# A nanobody against a DUF6915 domain-containing protein

A phenylalanine sits where a helix gives way to a short loop and a strand in the target, a DUF6915 domain-containing protein. The nanobody is modelled across this junction and the neighbouring helices.

Target sequence: MAHPYHHAERSVRLFGGEVDDYLAIHDWFDESKAHLADFRHRALRHHTEGIFLCEALFGKTLTNSDGKTIPVRFVGEQHVKDDLGWIPTVKDWLQHLQPQPWMGRTPFKPHQEQTADRASVAN

Starting nanobody: QVQLVESGGGLVQAGGSLRLSCAASGFTNDNYRMGWYRQAPGKQRELVAAIDYGGITSYADFVEGRFTISRGNAKNTVYLQMNSLSVEDTAVYYCATAINLSSDNTRFYWGQGTQVTVSS

Here is the predicted structure of the unmutated complex.
């Protein structure tokens, strides 16, 4: 939907400073697009844990070009809300992921021909 | 003072290669992320490639495997190897970095840019 530059322009309207203060954060949220071209790429970073990871990578605060201290969480929340209209949890995304045989520790062949969810441990 | 110095730009024929370098100085080694951006005339600045402190890389869609970002031995230096260049890659290329100023406080810094011109 919105290009990262447009997200950064909105950050300027919300928090002051210049686009260059926010652009890297907004680009970071959308970098998962390199893995998958459709909107499902957002499952990697557009959630509460993605915002916490944003803070781990970029710090808890940033100082913009106006000299103001801005919580990085606010920029992350803005990005996710701009794209989705709300802030999902990682569970909100993962609950739609179908389990696969390779997700367990069971030493099956790469191509699983039986129900993987019951085969891993007991039998 | 924090400084970012880009080098390696210039004129190249389509299909050719260039290697851009960005050296960051004027701070302790606390930057978490370095990256390359570009801006073509009449267009907005866009991400080309980024590399975080742990060495994880990311690339814009238009790169299509042609460019590689890497860090130098000193980690304050970032390279962009650009192969199979086309006229559409003509732009000013900027280095950017996030620098930790104090306890989890970060400021973003940008270089002045280096021109890449691809002739057909």
């Amino acid at each position: 939907m919105a290009h990262p530059y447009h997200h950064a322009e909105r950050s300027v309207r919300l928090f002051g400073g210049e686009v260059d203060d926010y652009l890297a954060i907004h680009d970071w949220f959308d970098e998962s697009k390199a893995h998958l071209a459709d909107f499902r790429h957002r499952a990697l970073r557009h959630h509460t844990e993605g915002i916490f990871l944003c803070e781990a990578l970029f710090g808890k605060t940033l100082t913009n070009s106006d000299g103001k201290t801005i919580p990085v969480r606010f920029v992350g929340e803005q990005h996710v809300k701009d794209d989705l209209g709300w802030i999902p949890t990682v569970k909100d995304w993962l609950q739609h992921l179908q389990p696969q045989p390779w997700m367990g520790r069971t030493p099956f062949k790469p191509h699983q021909e039986q129900t993987a969810d019951r085969a891993s441990v007991a039998n | 003072q924090v400084q970012l110095v880009e080098s390696g730009g210039g004129l190249v024929q389509a299909g050719g290669s260039l290697r851009l370098s960005c050296a960051a100085s004027g701070f302790t080694n606390d930057n978490y992320r370095m990256g390359w951006y570009r801006q073509a005339p009449g267009k907005q600045r866009e991400l080309v490639a980024a590399i975080d402190y742990g060495g994880i890389t990311s690339y814009a869609d238009f790169v299509e495997g042609r460019f590689t970002i890497s860090r130098g031995n000193a980690k304050n230096t970032v390279y962009l190897q650009m192969n199979s260049l086309s006229v559409e890659d003509t732009a000013v290329y900027y280095c950017a970095t996030a620098i930790n100023l104090s306890s989890d406080n970060t400021r973003f810094y940008w270089g002045q840019g280096t021109q890449v011109t691809v002739s057909s």

All structures and effects here come from comparing computed models, and none is measured. Residues are numbered sequentially along each chain, without an antibody numbering scheme. Every mutation is in the nanobody, and each trial is compared with the reference, the best design so far.

## The CDR loops and the target strand

Tyr32 in CDR1 makes no steady contact with the target. Does Y32E leave predicted binding intact? Yes, essentially untouched. Glutamate finds no partner either, which may explain why the added charge matters little. The starting design remains the reference.

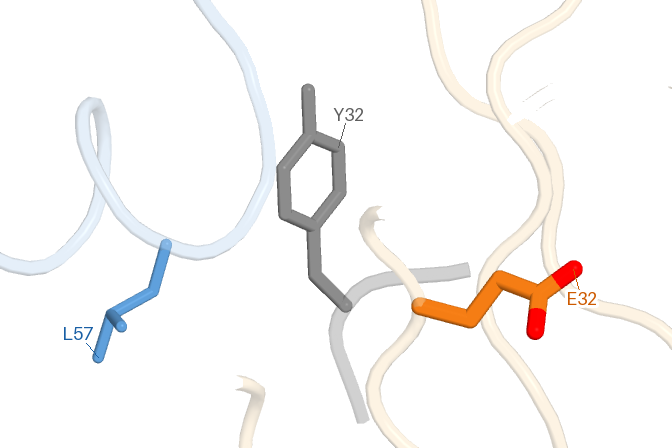
Y32E near target Leu57, with the old side chain gray, the new one orange and the target blue. Here and below, any dashes link polar atoms that lie close in one sampled model; only those that persist from model to model count as bonds in the text.

Thr106 in CDR3 hydrogen-bonds to the backbone of target Phe58, while its own backbone pairs with target Thr61 and Thr63. Does predicted binding survive T106V intact? Yes, and it improves. Valine keeps the pairing and trades the Phe58 bond for packing against target Phe58 and Leu62, although binder Phe108 loses touch with that leucine. Replacing a hydroxyl with a methyl probably suits this nonpolar patch. T106V is carried forward.

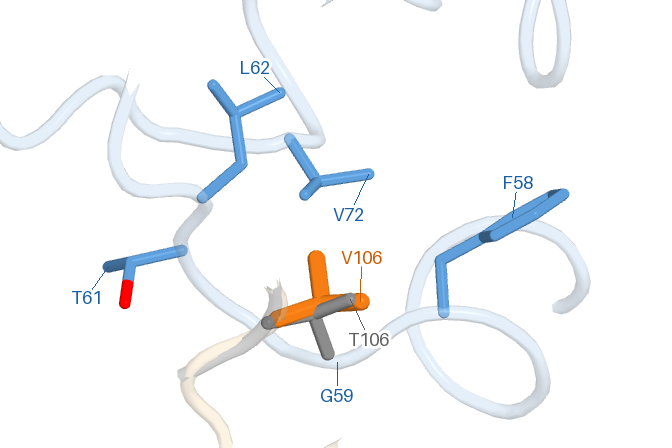
T106V among target Phe58, Thr61, Leu62 and Val72.

Tyr59 in CDR2 only grazes target Ala34. What is Y59I likely to do to modelled binding? Likely nothing. Isoleucine grazes the same alanine, and binder Ser58 loses its hydrogen bond to target Glu31 at no evident cost. The reference stands.

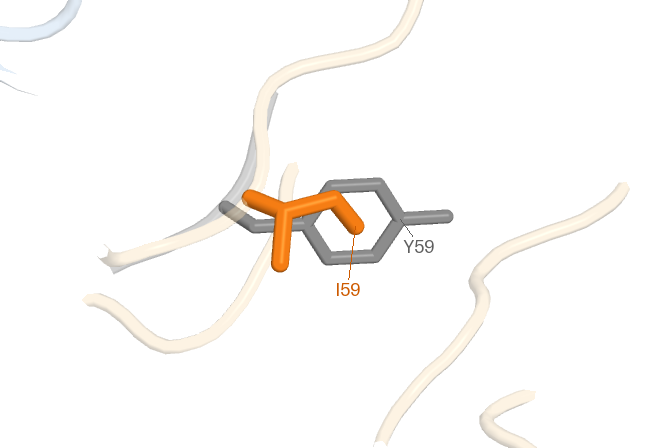
Y59I, with no target residue close enough to draw.

Arg107 in CDR3 brushes target Thr63 and Asn64. Does R107N leave binding intact? No, it is predicted to impair it severely. The variant cannot be placed reliably on the target, and arginine's light contacts do not explain so large an effect. Arg107 stays.

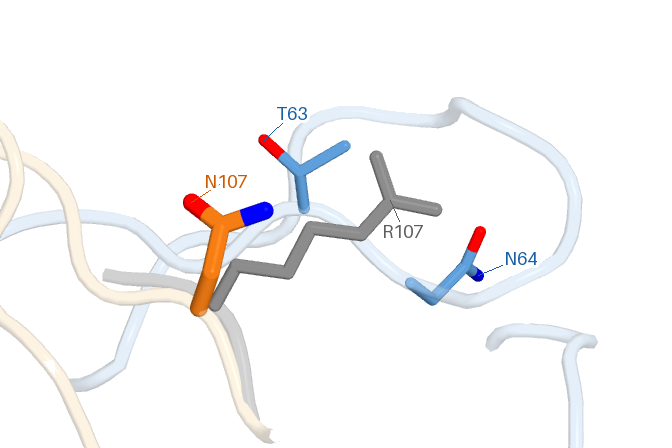
R107N beside target Thr63 and Asn64.

Binder Val106 rests against target Phe58 and Leu62. Does computed binding survive V106S intact? No, it weakens. Serine keeps the strand pairing and bonds to the Phe58 backbone, as threonine does, but gives up the packing. Nonpolar contact seems worth more here than that hydrogen bond, and valine stays.

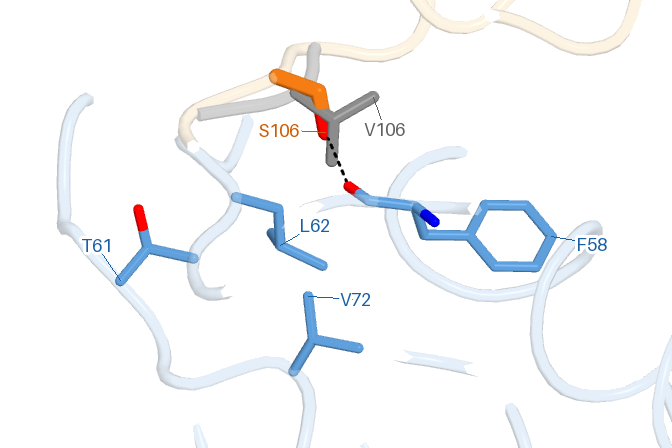
V106S facing target Phe58, Thr61 and Leu62.

Neither Met34 in CDR1 nor Tyr53 in CDR2 touches the target consistently. What are M34S and Y53R together likely to do to predicted binding? Likely enhance it. Neither new residue makes a steady contact, so the contacts offer no explanation, and neither mutation can be credited alone. Both join the reference.

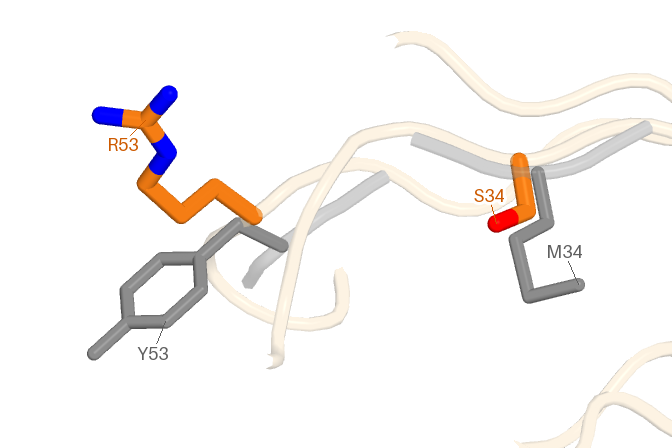
M34S and Y53R, with no target residue near enough to show.

## The helical face and the adjoining strand

Arg33 in CDR1 forms a salt bridge with target Glu31 and leans on Phe58. Does R33N leave modelled binding intact? Yes, about unchanged. Asparagine loses the bridge but touches target Leu57 and Phe58 and hydrogen-bonds to the Leu57 backbone. Binder Arg53 and Asn100 gain bonds to the backbones of Leu57 and Phe58 respectively, and binder Ala98 meets Phe58. These gains plausibly offset the loss. The reference keeps Arg33.

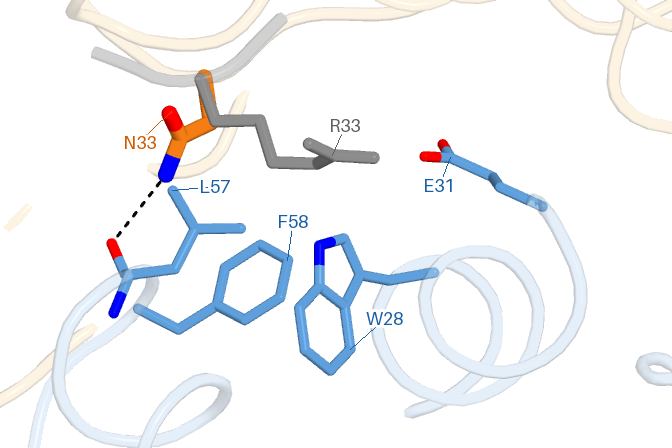
R33N among target Trp28, Glu31, Leu57 and Phe58.

Binder Arg107 now skims target Thr63, Asn64 and Ser65. Does predicted binding survive R107L intact? No, it weakens sharply, even though leucine settles against Thr63. Since asparagine also fares badly, arginine's charge or length may matter in a way the contacts do not reveal. Arginine is retained.

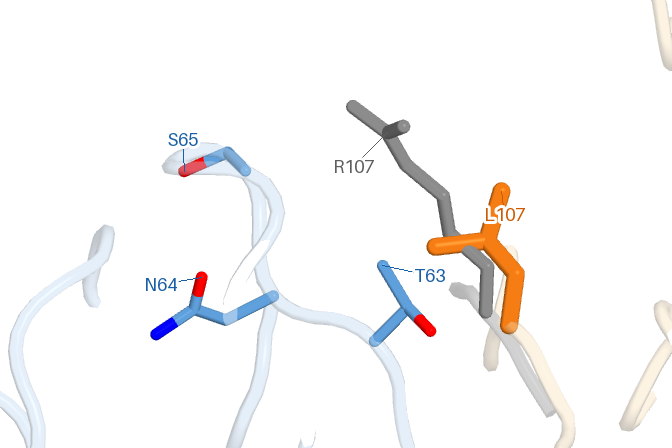
R107L alongside target Thr63, Asn64 and Ser65.

Asp104 in CDR3 lies against target Lys60 and pairs with the backbone of Lys60 and Thr61, while binder Val106 contacts target Phe58 and Leu62. What are D104H and V106Y likely to do to computed binding? Likely diminish it greatly. The backbone bonds persist, but histidine loses the Lys60 packing, and tyrosine touches target Phe58 and Gly59 without Leu62. Its ring may be too bulky, though either mutation could be responsible. Neither is kept.

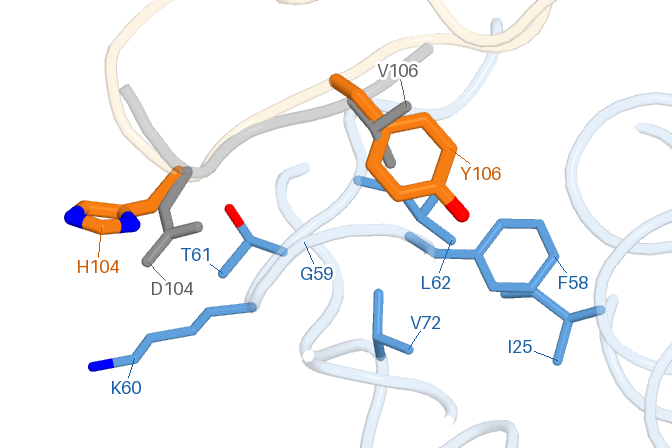
D104H and V106Y along target Phe58, Gly59, Lys60 and Leu62.

With binder Val106 still spanning target Phe58 and Leu62, does V106R leave binding intact? No, it is predicted to impair it. Arginine keeps the strand pairing, touches target Phe58 and Gly59 and bonds to the Leu57 backbone, while binder Arg45 gains contact with target Leu23. These additions apparently cannot replace valine's fit against Leu62, and the reference stands.

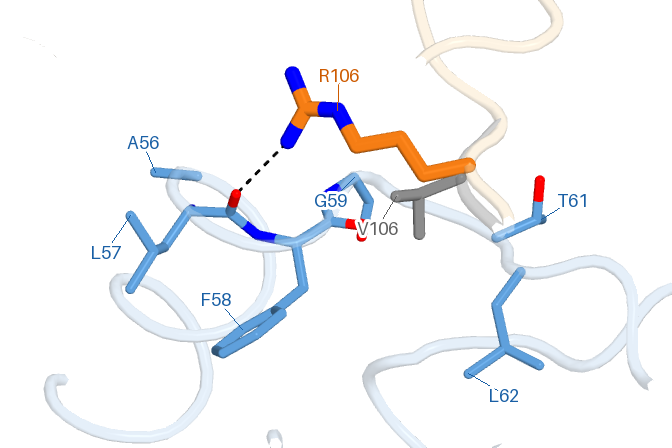
V106R near target Leu57, Phe58, Gly59 and Leu62.

Leucine offers a longer nonpolar side chain where binder Val106 meets target Phe58 and Leu62. Does modelled binding survive V106L intact? No, it weakens greatly. The backbone pairing and Phe58 contact remain, but the Leu62 contact disappears. Shape therefore seems to matter as well as hydrophobicity: valine branches right next to the backbone, and leucine one carbon farther out. Valine stays.

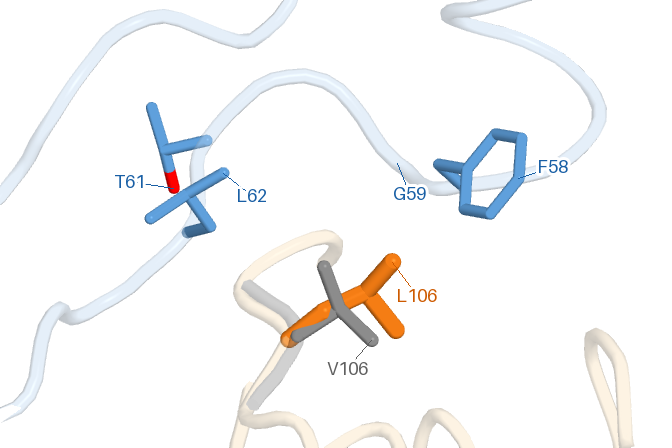
V106L beside target Phe58, Gly59, Thr61 and Leu62.

Binder Arg33 pairs its charge with target Glu31 and touches Phe58. What is R33V likely to do to predicted binding? Likely diminish it. Valine contacts target Leu57 and Phe58, and binder Asp52 also reaches Leu57. Unlike asparagine, valine brings no new hydrogen bonds, which may leave the lost salt bridge uncompensated. Arg33 remains.

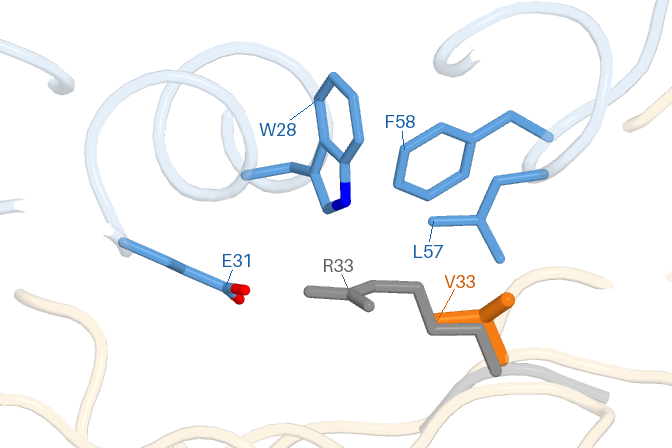
R33V with target Trp28, Glu31, Leu57 and Phe58.

Phe108 in CDR3 nestles against target Ala24, Ile25 and Phe58. Does F108M leave computed binding intact? Yes, essentially untouched. Methionine lies against target Asp21 and Ala24, suggesting that this helical surface accepts more than one large nonpolar shape. The reference keeps phenylalanine.

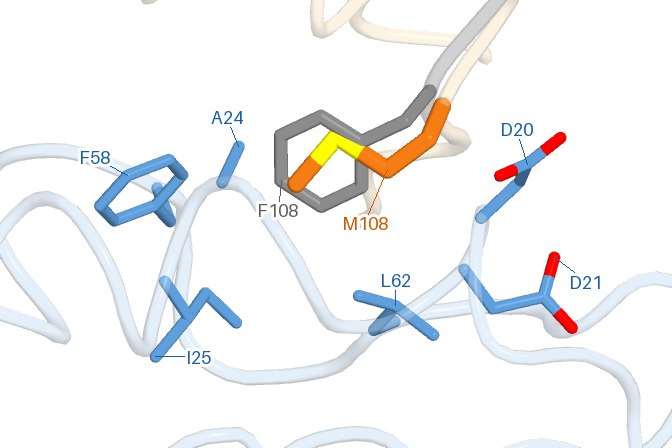
F108M near target Asp21, Ala24, Ile25 and Phe58.

## CDR3 and its neighbouring loops

Asn105 in CDR3 hydrogen-bonds to target Thr61 and Thr63. Does predicted binding survive N105W intact? No, it weakens severely, and no dependable bound arrangement emerges. A bulky indole probably cannot reproduce the small amide's bonds to these threonines. Asn105 stays.

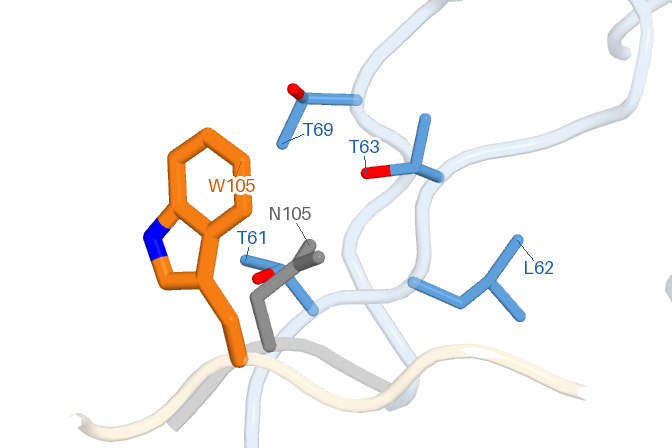
N105W by target Thr61, Leu62, Thr63 and Thr69.

Binder Tyr59 grazes target Ala34, and binder Asp104 pairs with the backbone of target Lys60 and Thr61. What are Y59F and D104P likely to do to modelled binding? Likely diminish it greatly. Phenylalanine still grazes Ala34, while proline holds Lys60 but loses the bonding to Thr61. Elsewhere, binder Phe108 gains target Leu62 and binder Trp110 loses target Leu23. Proline lacks a backbone amide hydrogen and may disrupt the pairing, although this trial does not isolate it. Both mutations are dropped.

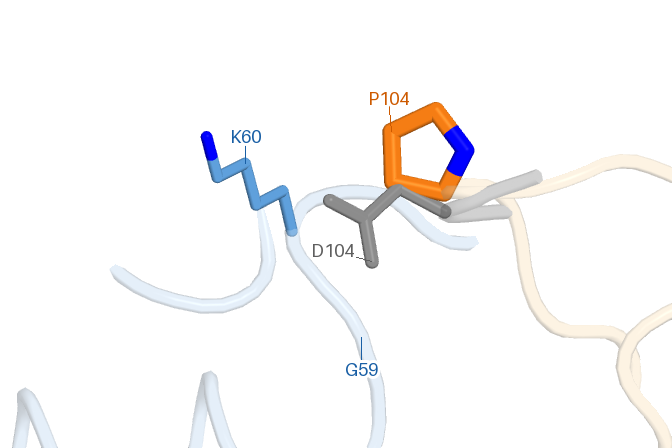
D104P next to target Gly59 and Lys60.

Binder Tyr32 still has no lasting partner on the target. Does Y32P leave binding intact? Yes, and it is predicted to improve it greatly. Proline makes no steady contact itself, but binder Ala98 now presses on target Phe58, and binder Asn100 bonds to that residue's backbone. Glutamate at this position changes little in the starting design, so proline's restricted backbone may be shaping CDR1 in a way that helps seat CDR3. Y32P joins the reference.

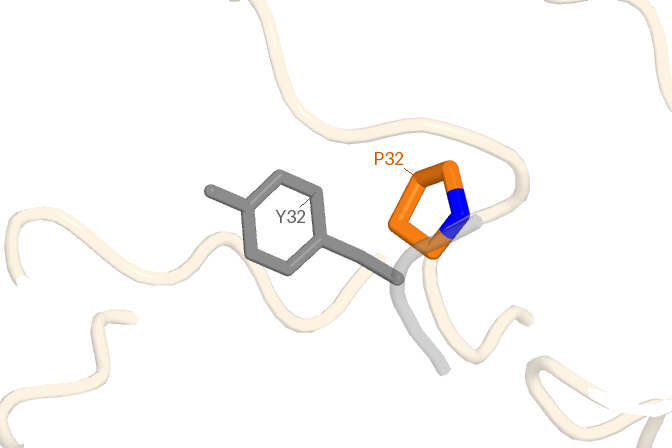
Y32P, with no target residue within drawing distance.

Asn29 in CDR1 also lacks a stable target contact. Does computed binding survive N29G intact? Yes, intact. Glycine makes no steady contact either, suggesting that this side chain contributes little. The reference is unchanged.

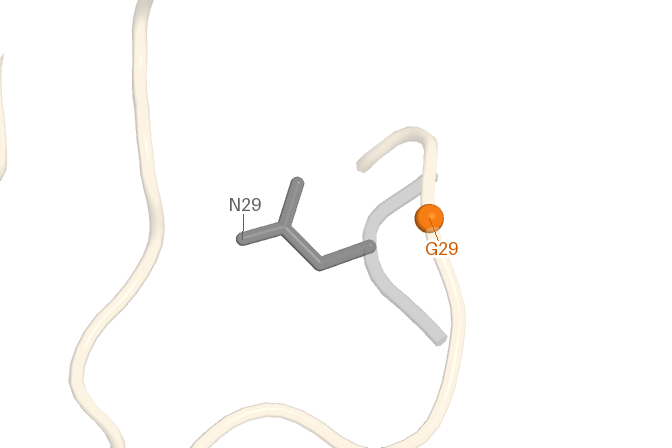
N29G, with no target residue close enough to appear.

Binder Asn100 bonds to the backbone of target Phe58, and binder Val106 covers target Phe58 and Leu62. What are N100E and V106E likely to do to predicted binding? Likely diminish it severely. The variant's placement is too uncertain to assign contacts. Glutamate cannot donate hydrogen bonds as asparagine does, and its charge is costly to bury on a nonpolar patch, so either mutation could contribute. Neither is kept.

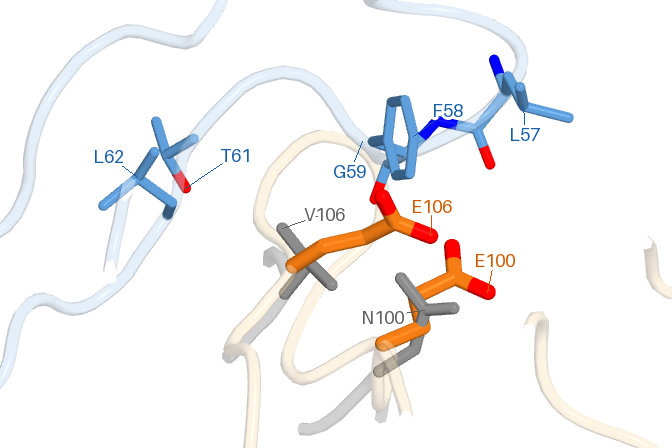
N100E and V106E, laid onto the earlier design's pose, near target Leu57, Phe58 and Leu62.

## The whole interface

The best design carries Y32P, M34S, Y53R and T106V. Its interface is modelled with confidence, and its predicted binding is far better than the starting nanobody's.

Final nanobody: QVQLVESGGGLVQAGGSLRLSCAASGFTNDNPRSGWYRQAPGKQRELVAAIDRGGITSYADFVEGRFTISRGNAKNTVYLQMNSLSVEDTAVYYCATAINLSSDNVRFYWGQGTQVTVSS

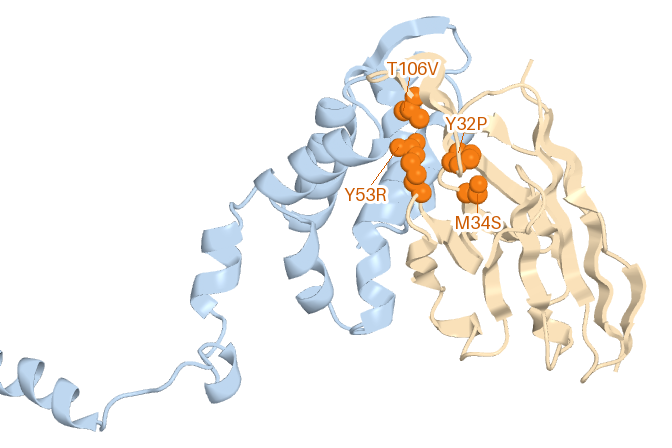
The final complex, with the target pale blue, the binder pale orange and side chains that differ from the start as orange spheres.

The predictions favor a CDR3 that pairs its backbone with target Lys60, Thr61 and Thr63. Binder position 106 does best with compact, nonpolar valine, touching both Phe58 and Leu62 on the target. Around it, the favored binder residues are Asp104, a small hydrogen-bonding Asn105, Arg107, and phenylalanine or methionine at 108. Binder position 33 suits arginine or asparagine, each with a polar bond to the target.

Away from direct contact, the predictions favor binder Pro32, which accompanies the approach of Ala98 and Asn100 to target Phe58, and binder Ser34 with Arg53 as a pair. Framework Tyr37, Arg45 and Trp110 engage target Asp20, Leu23 and Asp27, although no trial varies them. The predictions disfavor polar or larger side chains at binder position 106, tryptophan at 105, asparagine or leucine at 107, valine at 33, and the paired mutations that replace Asp104.